# A nanobody against bacterial peptide deformylase

A lone phenylalanine, set on a helix among acidic side chains, marks this site on peptide deformylase, the enzyme that removes the formyl group from newly made bacterial proteins. The structures are models, and every gain, loss or neutral effect described here is estimated by computation, not measured.

Target sequence: MAILKIAQMGHPILRAVAAPVDPAEILEPGFQELLNDMVETLRDYDGAGLAAPQVREGIQVVAIEVRHNRRYPEAPTIPLTILINPQVTTLTDERVAGWEGCLSLPKLRGLVGRHRAVEVEALDRNGRPVRFCAEGFFATVVQHEVDHLRGILFVDRMDDLRTLAFLSEWERYWQTPAPTPCS

Starting nanobody: QVQLVESGGGSVQAGGSLRLSCAASGSTSSIATMAWFRQAPGKGREGVAVISDDSYYADAVKGRFTISQDNAKNTLYLQMNSLKPEDTAMYYCAASELFFHRFFGLKPRYYKYWGQGTQVTVSS

Numbering runs sequentially along each chain, without an antibody scheme. That phenylalanine is the target's Phe31, which forms a hydrophobic patch with Leu34 and Ile59. The nanobody approaches mainly through CDR3, with Asp53 reaching in from CDR2. All mutations are in the nanobody, and each round is made from, and compared with, the best design so far.

## The Glu57 loop and the acidic edge

Round 1 introduces His101Ser, which is predicted to be beneficial. The histidine in CDR3 only rests against the target's Glu57, whereas serine hydrogen-bonds to it through both backbone and side chain. A small hydroxyl donor seems a better partner for this acid than a bulky ring. Ser101 is carried forward.

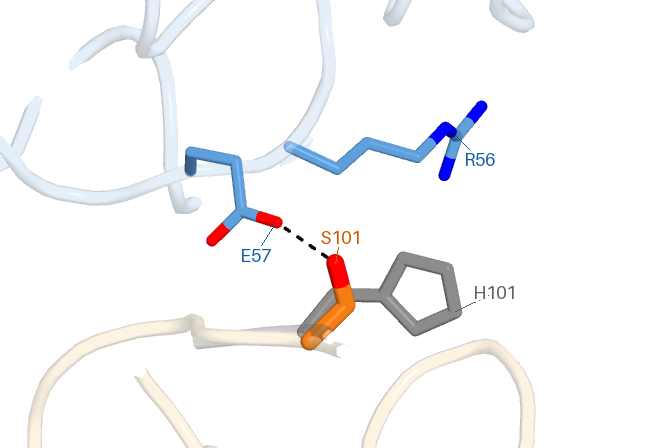
His101Ser beside the target's Arg56 and Glu57, with the old side chain gray, the new one orange and target residues blue. In every panel, a dashed line is a polar contact in that particular model; only those that persist from model to model count as bonds in the text.

Round 2, Lys107Tyr+Arg109Thr, is predicted to be strongly deleterious. Before the change, these CDR3 residues meet an acidic stretch of the target: Lys107 forms a salt bridge with Glu28, while Arg109 pairs with Glu25, lies against Asp22 and hydrogen-bonds to the Pro20 backbone. The variant cannot be placed on the target with confidence. Removing both positive charges is a plausible cause, though their effects cannot be separated here.

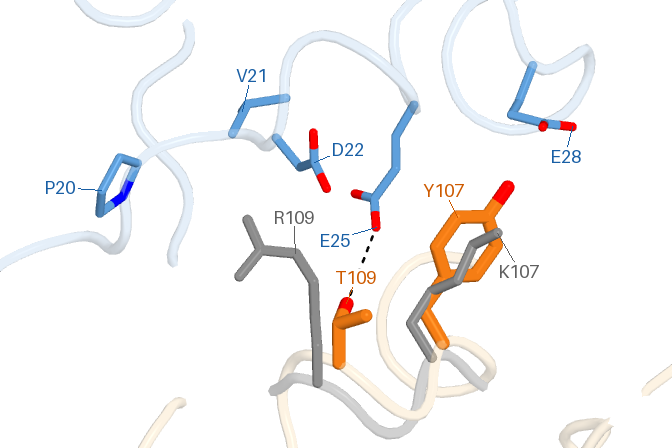
Lys107Tyr+Arg109Thr with the target's Pro20, Asp22, Glu25 and Glu28.

## Pro12 and Glu28

In round 3, the pair Ala32Phe+Tyr111Leu is predicted to be beneficial. Ala32, in CDR1, has no lasting contact with the target, but phenylalanine reaches the target's Pro12, and aromatic rings stack well on proline. Position 111, in CDR3, makes no consistent contact as either residue. The binder's Phe100 also gains packing on target Ala19. The new Pro12 contact is the visible explanation, but neither mutation is tested alone. Both are kept.

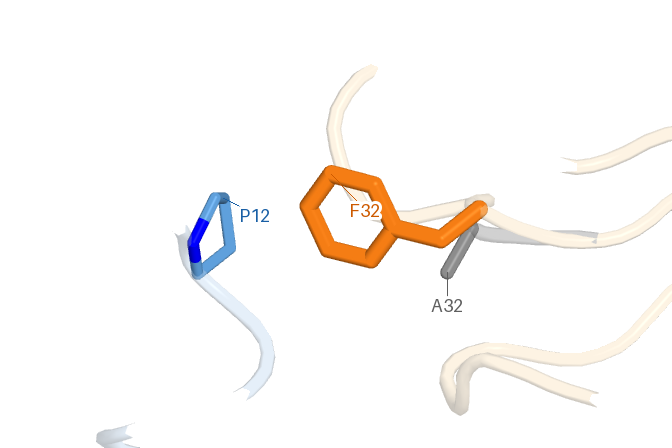
Ala32Phe next to the target's Pro12.

Round 4 tries Lys107Gly, and the predicted effect is strongly deleterious. The salt bridge to the target's Glu28 disappears, and glycine only grazes Glu25. The binder's Phe100 and Phe103 lose some packing too. The missing charge probably matters, as it may have in round 2, and glycine could also loosen the loop.

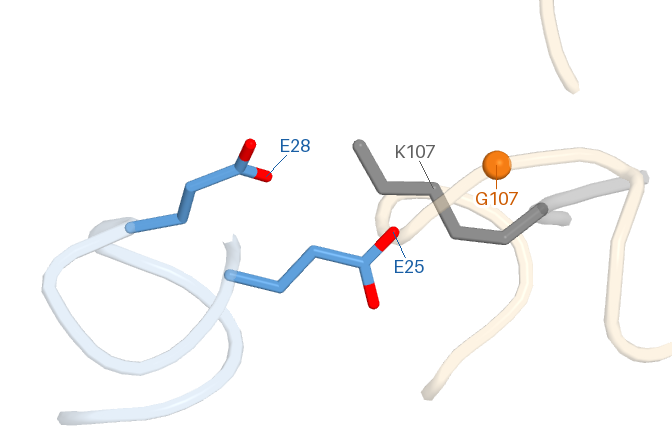
Lys107Gly near the target's Glu25 and Glu28.

## Around His11 and Arg56

Asp53Gly, in round 5, is predicted to be highly deleterious. The CDR2 aspartate hydrogen-bonds to the target's His11 and forms a salt bridge with Arg56, and glycine keeps neither interaction. This corner of an otherwise acidic site appears to need a negative partner.

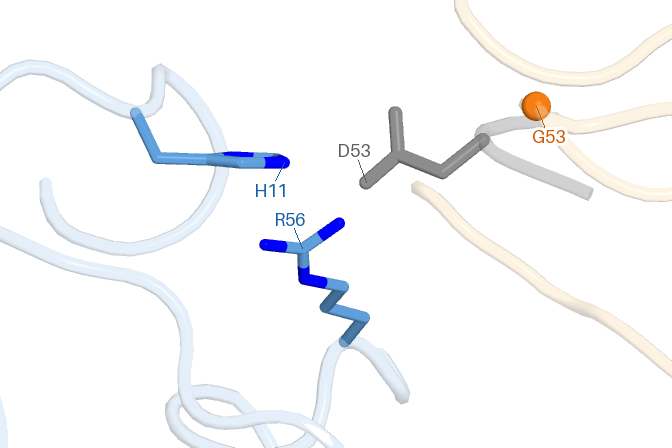
Asp53Gly with the target's His11 and Arg56.

For round 6, Phe99Lys+Phe104Tyr, the prediction is strongly deleterious. In CDR3, Phe99 normally lies against the target's His11, Pro12 and Ile13 and makes a main-chain hydrogen bond with Gly58, while Phe104 covers Phe31, Leu34 and Ile59. The variant has no reliable modelled position. Both mutations add polarity at largely hydrophobic contacts, and lysine could be repelled by the target's nearby Arg56, but this round cannot divide the blame.

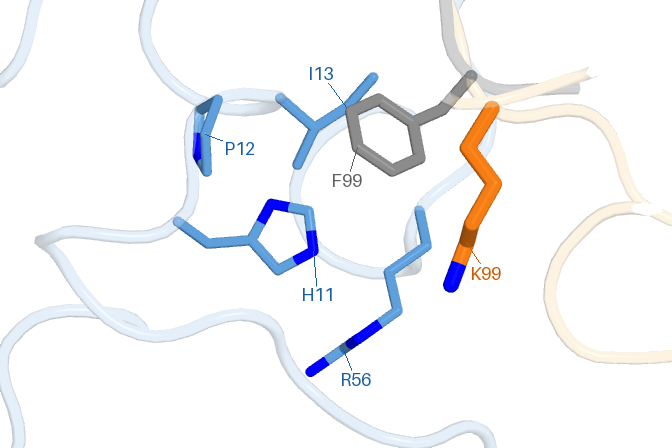
Phe99Lys with the target's His11, Pro12, Ile13 and Arg56.

## The Phe31 patch

Round 7 combines Ser101Thr+Phe104Tyr and is predicted to be markedly deleterious. Threonine preserves the hydrogen bonds to the target's Glu57 and adds packing on Arg56. Tyrosine stays on Phe31 and Ile59 but loses Leu34, and the binder's Phe100 and Phe103 give up some contacts. The changes point toward position 104, without clearing the threonine.

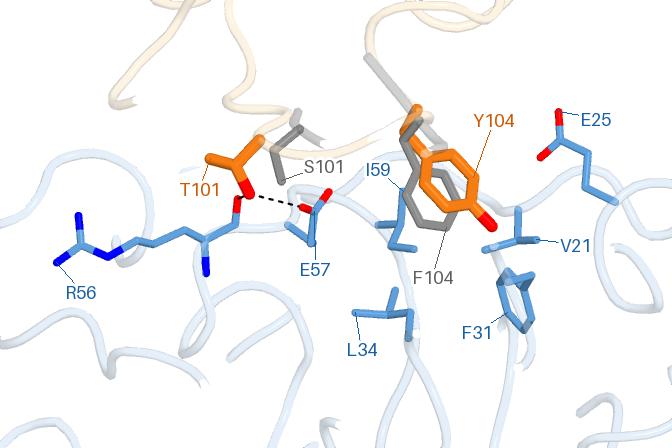
Ser101Thr+Phe104Tyr with the target's Phe31, Leu34, Arg56, Glu57 and Ile59.

On its own in round 8, Phe104Lys is predicted to be strongly deleterious. Lysine still touches the target's Ile59, but it leaves Phe31 and Leu34 for a salt bridge with Glu25 and a hydrogen bond to the Pro20 backbone. These polar gains apparently cannot repay the loss of hydrophobic cover.

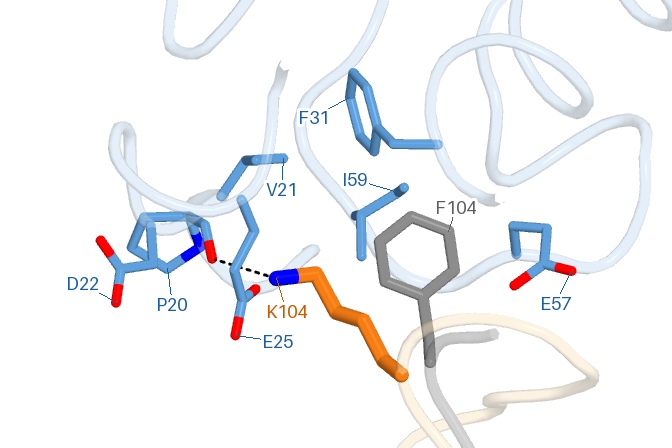
Phe104Lys among the target's Pro20, Glu25, Phe31 and Ile59.

A large deleterious effect is predicted for round 9, Phe99Tyr+Phe104Trp. Tyr99 retains the target's His11, Ile13 and Gly58 but loses Pro12. Trp104 keeps the whole hydrophobic patch and also touches Glu57, while the binder's Phe100 and Phe103 lose some packing. The larger rings may push the loop out of place, although either mutation could be responsible.

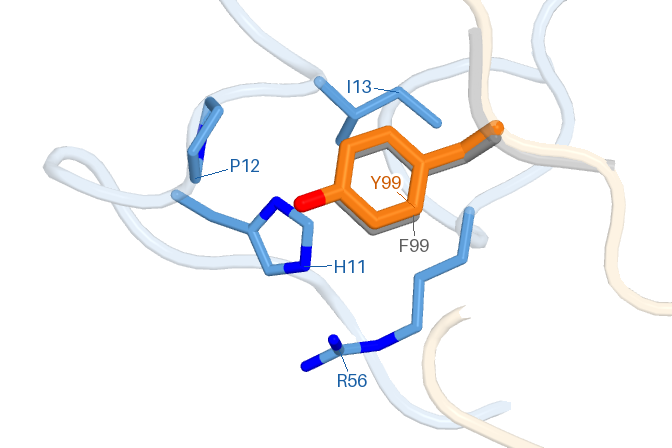
Phe99Tyr with the target's His11, Pro12, Ile13 and Arg56.

## The loop from Val17 to Ala19

Round 10 brings Leu98Tyr, predicted to be deleterious. The CDR3 leucine touches only the target's Ala19, and tyrosine spreads across Val17, Ala18 and Ala19. However, binder Phe100 loses target Gly58, and binder Phe104 loses target Leu34. Extra bulk at this edge may disturb the central packing.

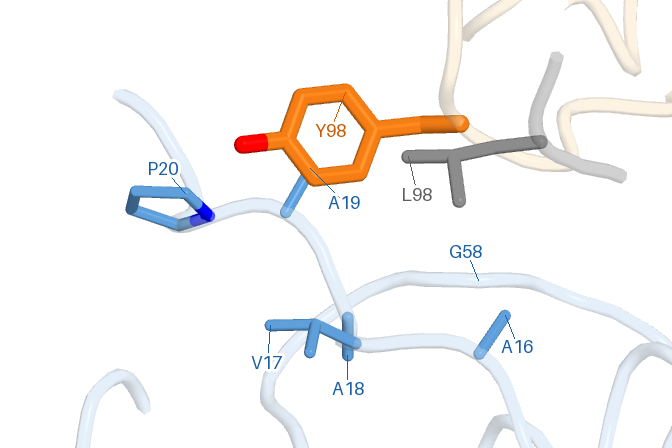
Leu98Tyr along the target's Val17, Ala18 and Ala19.

Round 11 brings Leu98Asn, predicted to be beneficial. Asparagine trades the packing on the target's Ala19 for a hydrogen bond to the Val17 backbone, with no other contact changes. A compact amide seems well suited to the exposed main chain of this loop. Asn98 joins the best design so far.

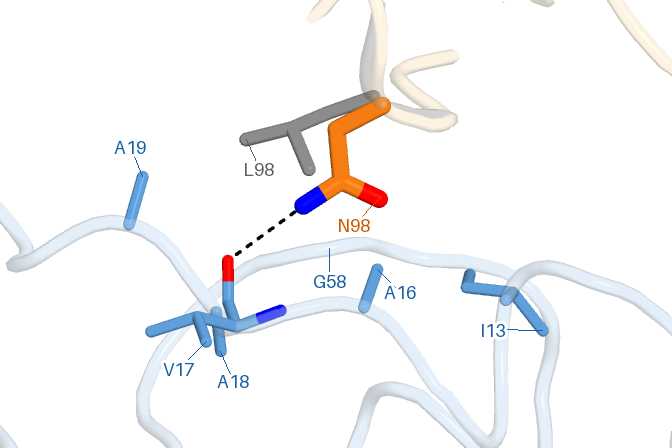
Leu98Asn beside the target's Val17, Ala18 and Ala19.

## The rim near Glu25

Phe103Thr, in round 12, is predicted to be neutral. The CDR3 phenylalanine lies across the target's Glu25, Glu28, Gly30 and Phe31, whereas threonine just brushes Gly30. Either this partly polar surface rewards a ring only weakly, or new contacts compensate: the binder's Arg102 reaches target Leu34, and its Lys107 and Arg109 engage target Glu25. The best design so far keeps Phe103.

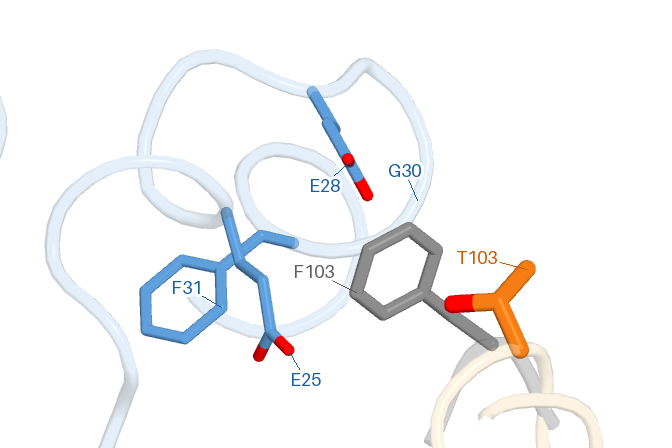
Phe103Thr with the target's Glu25, Glu28, Gly30 and Phe31.

In round 13, Arg109Trp is predicted to be severely deleterious. Tryptophan packs against and hydrogen-bonds to the target's Glu25, but abandons Asp22 and the Pro20 backbone. The binder's Arg102 also swaps its salt bridge with target Glu33 for one with Glu57, and its Tyr110 loses target Ile59. A flexible, positive donor probably fits this acidic rim better than a rigid, neutral ring.

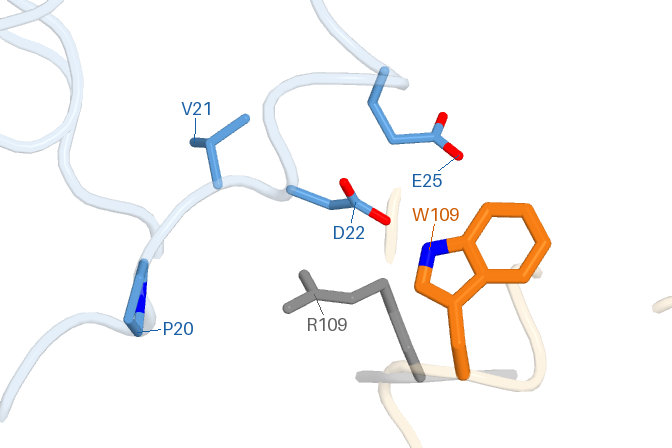
Arg109Trp near the target's Pro20, Asp22 and Glu25.

## Around Ile59

Round 14 tests Phe104Tyr alone, which is predicted to be strongly deleterious. The ring keeps the target's Phe31 and Ile59 but loses Leu34 and Glu57. The binder's Arg109 and Tyr110 also let go of target Pro20 and Ile59, respectively. The patch seems to have no place for an added hydroxyl, which could be enough to explain rounds 6 and 7 and leaves the accompanying mutations unjudged.

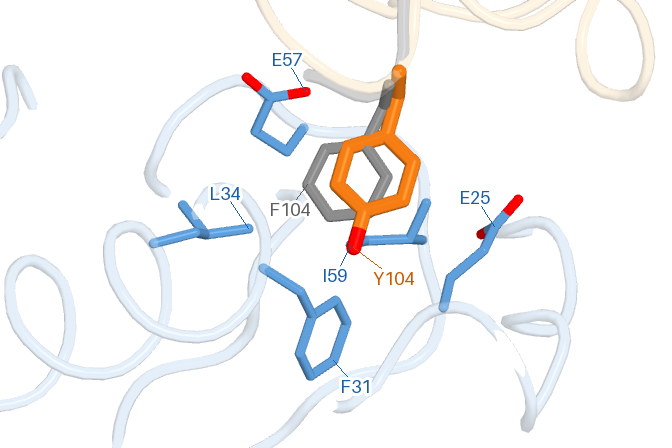
Phe104Tyr with the target's Phe31, Leu34, Glu57 and Ile59.

With Phe100Trp in round 15, the prediction is strongly deleterious. Both rings pack on the target's Ala19, Gly58 and Ile59, so this CDR3 position's own contacts do not explain the result. Nearby, the binder's Asn98 and Arg109 lose their hydrogen bonds to the target backbone, and its Tyr110 leaves target Ala19. The larger ring may crowd its neighbors.

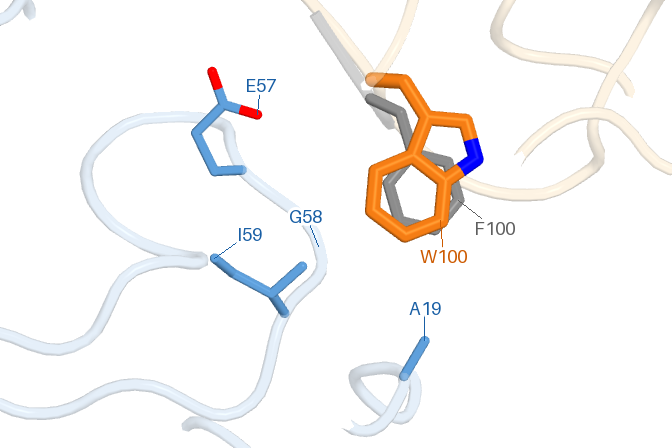
Phe100Trp against the target's Ala19, Gly58 and Ile59.

Round 16 pairs Phe99Tyr+Phe104Leu and is predicted to be heavily deleterious. Tyr99 again loses the target's Pro12, and Leu104 reaches only Ile59, leaving Phe31, Leu34 and Glu57. Leucine may be too small to span the patch, but neither mutation is isolated.

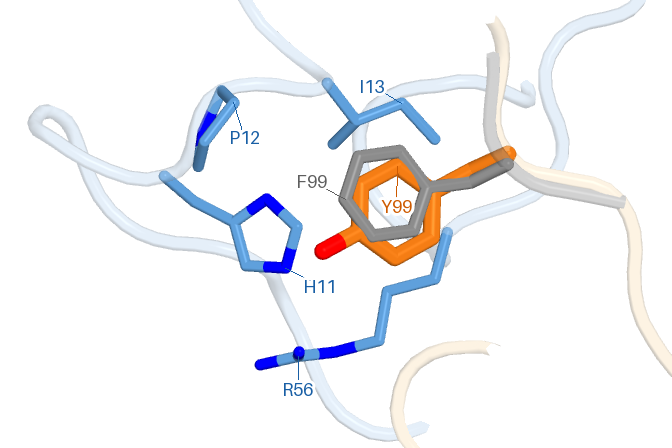
Phe99Tyr beside the target's His11, Pro12, Ile13 and Arg56.

## The whole interface

The best design overall comes from round 11 and carries Ala32Phe+Leu98Asn+His101Ser+Tyr111Leu. It is predicted to be a large improvement on the start, and its interface is modelled with confidence.

Final nanobody: QVQLVESGGGSVQAGGSLRLSCAASGSTSSIFTMAWFRQAPGKGREGVAVISDDSYYADAVKGRFTISQDNAKNTLYLQMNSLKPEDTAMYYCAASENFFSRFFGLKPRYLKYWGQGTQVTVSS

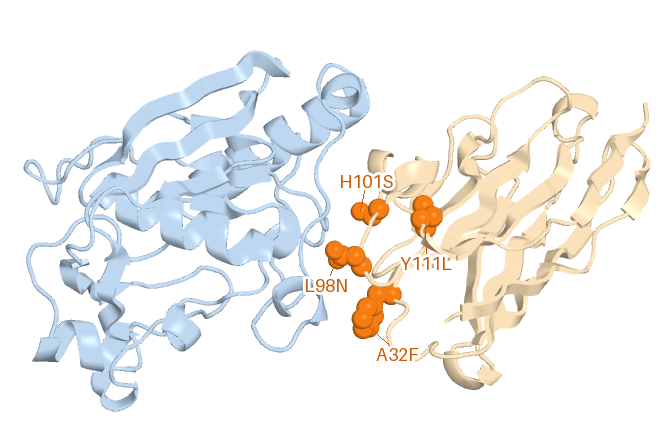
The final complex, with the target pale blue, the binder pale orange and side chains that differ from the start as orange spheres.

The predictions favor a hydrophobic center of closely matched size: binder Phe104 over the target's Phe31, Leu34 and Ile59, and binder Phe100 on its Ala19, Gly58 and Ile59. Phe99 and Phe32 of the binder cover the target's Pro12 region, although both are tested only in paired mutations.

Around that center, they favor complementary charges, with binder Asp53 facing target His11 and Arg56, Lys107 facing Glu28, and Arg109 beside Asp22 and the Pro20 backbone. The binder's Arg102 pairs with target Glu33 and Asp37, and its Tyr110 hydrogen-bonds to Glu25, but neither is tested. Small polar side chains are preferred at binder positions 98 and 101, facing the target's Val17 backbone and Glu57. Position 103 tolerates threonine.

The predictions argue against removing the charges at 53, 107 or 109, adding polarity at 104, or adding bulk at 98 or 100. On this target, a new contact is a poor trade when neighboring residues lose theirs.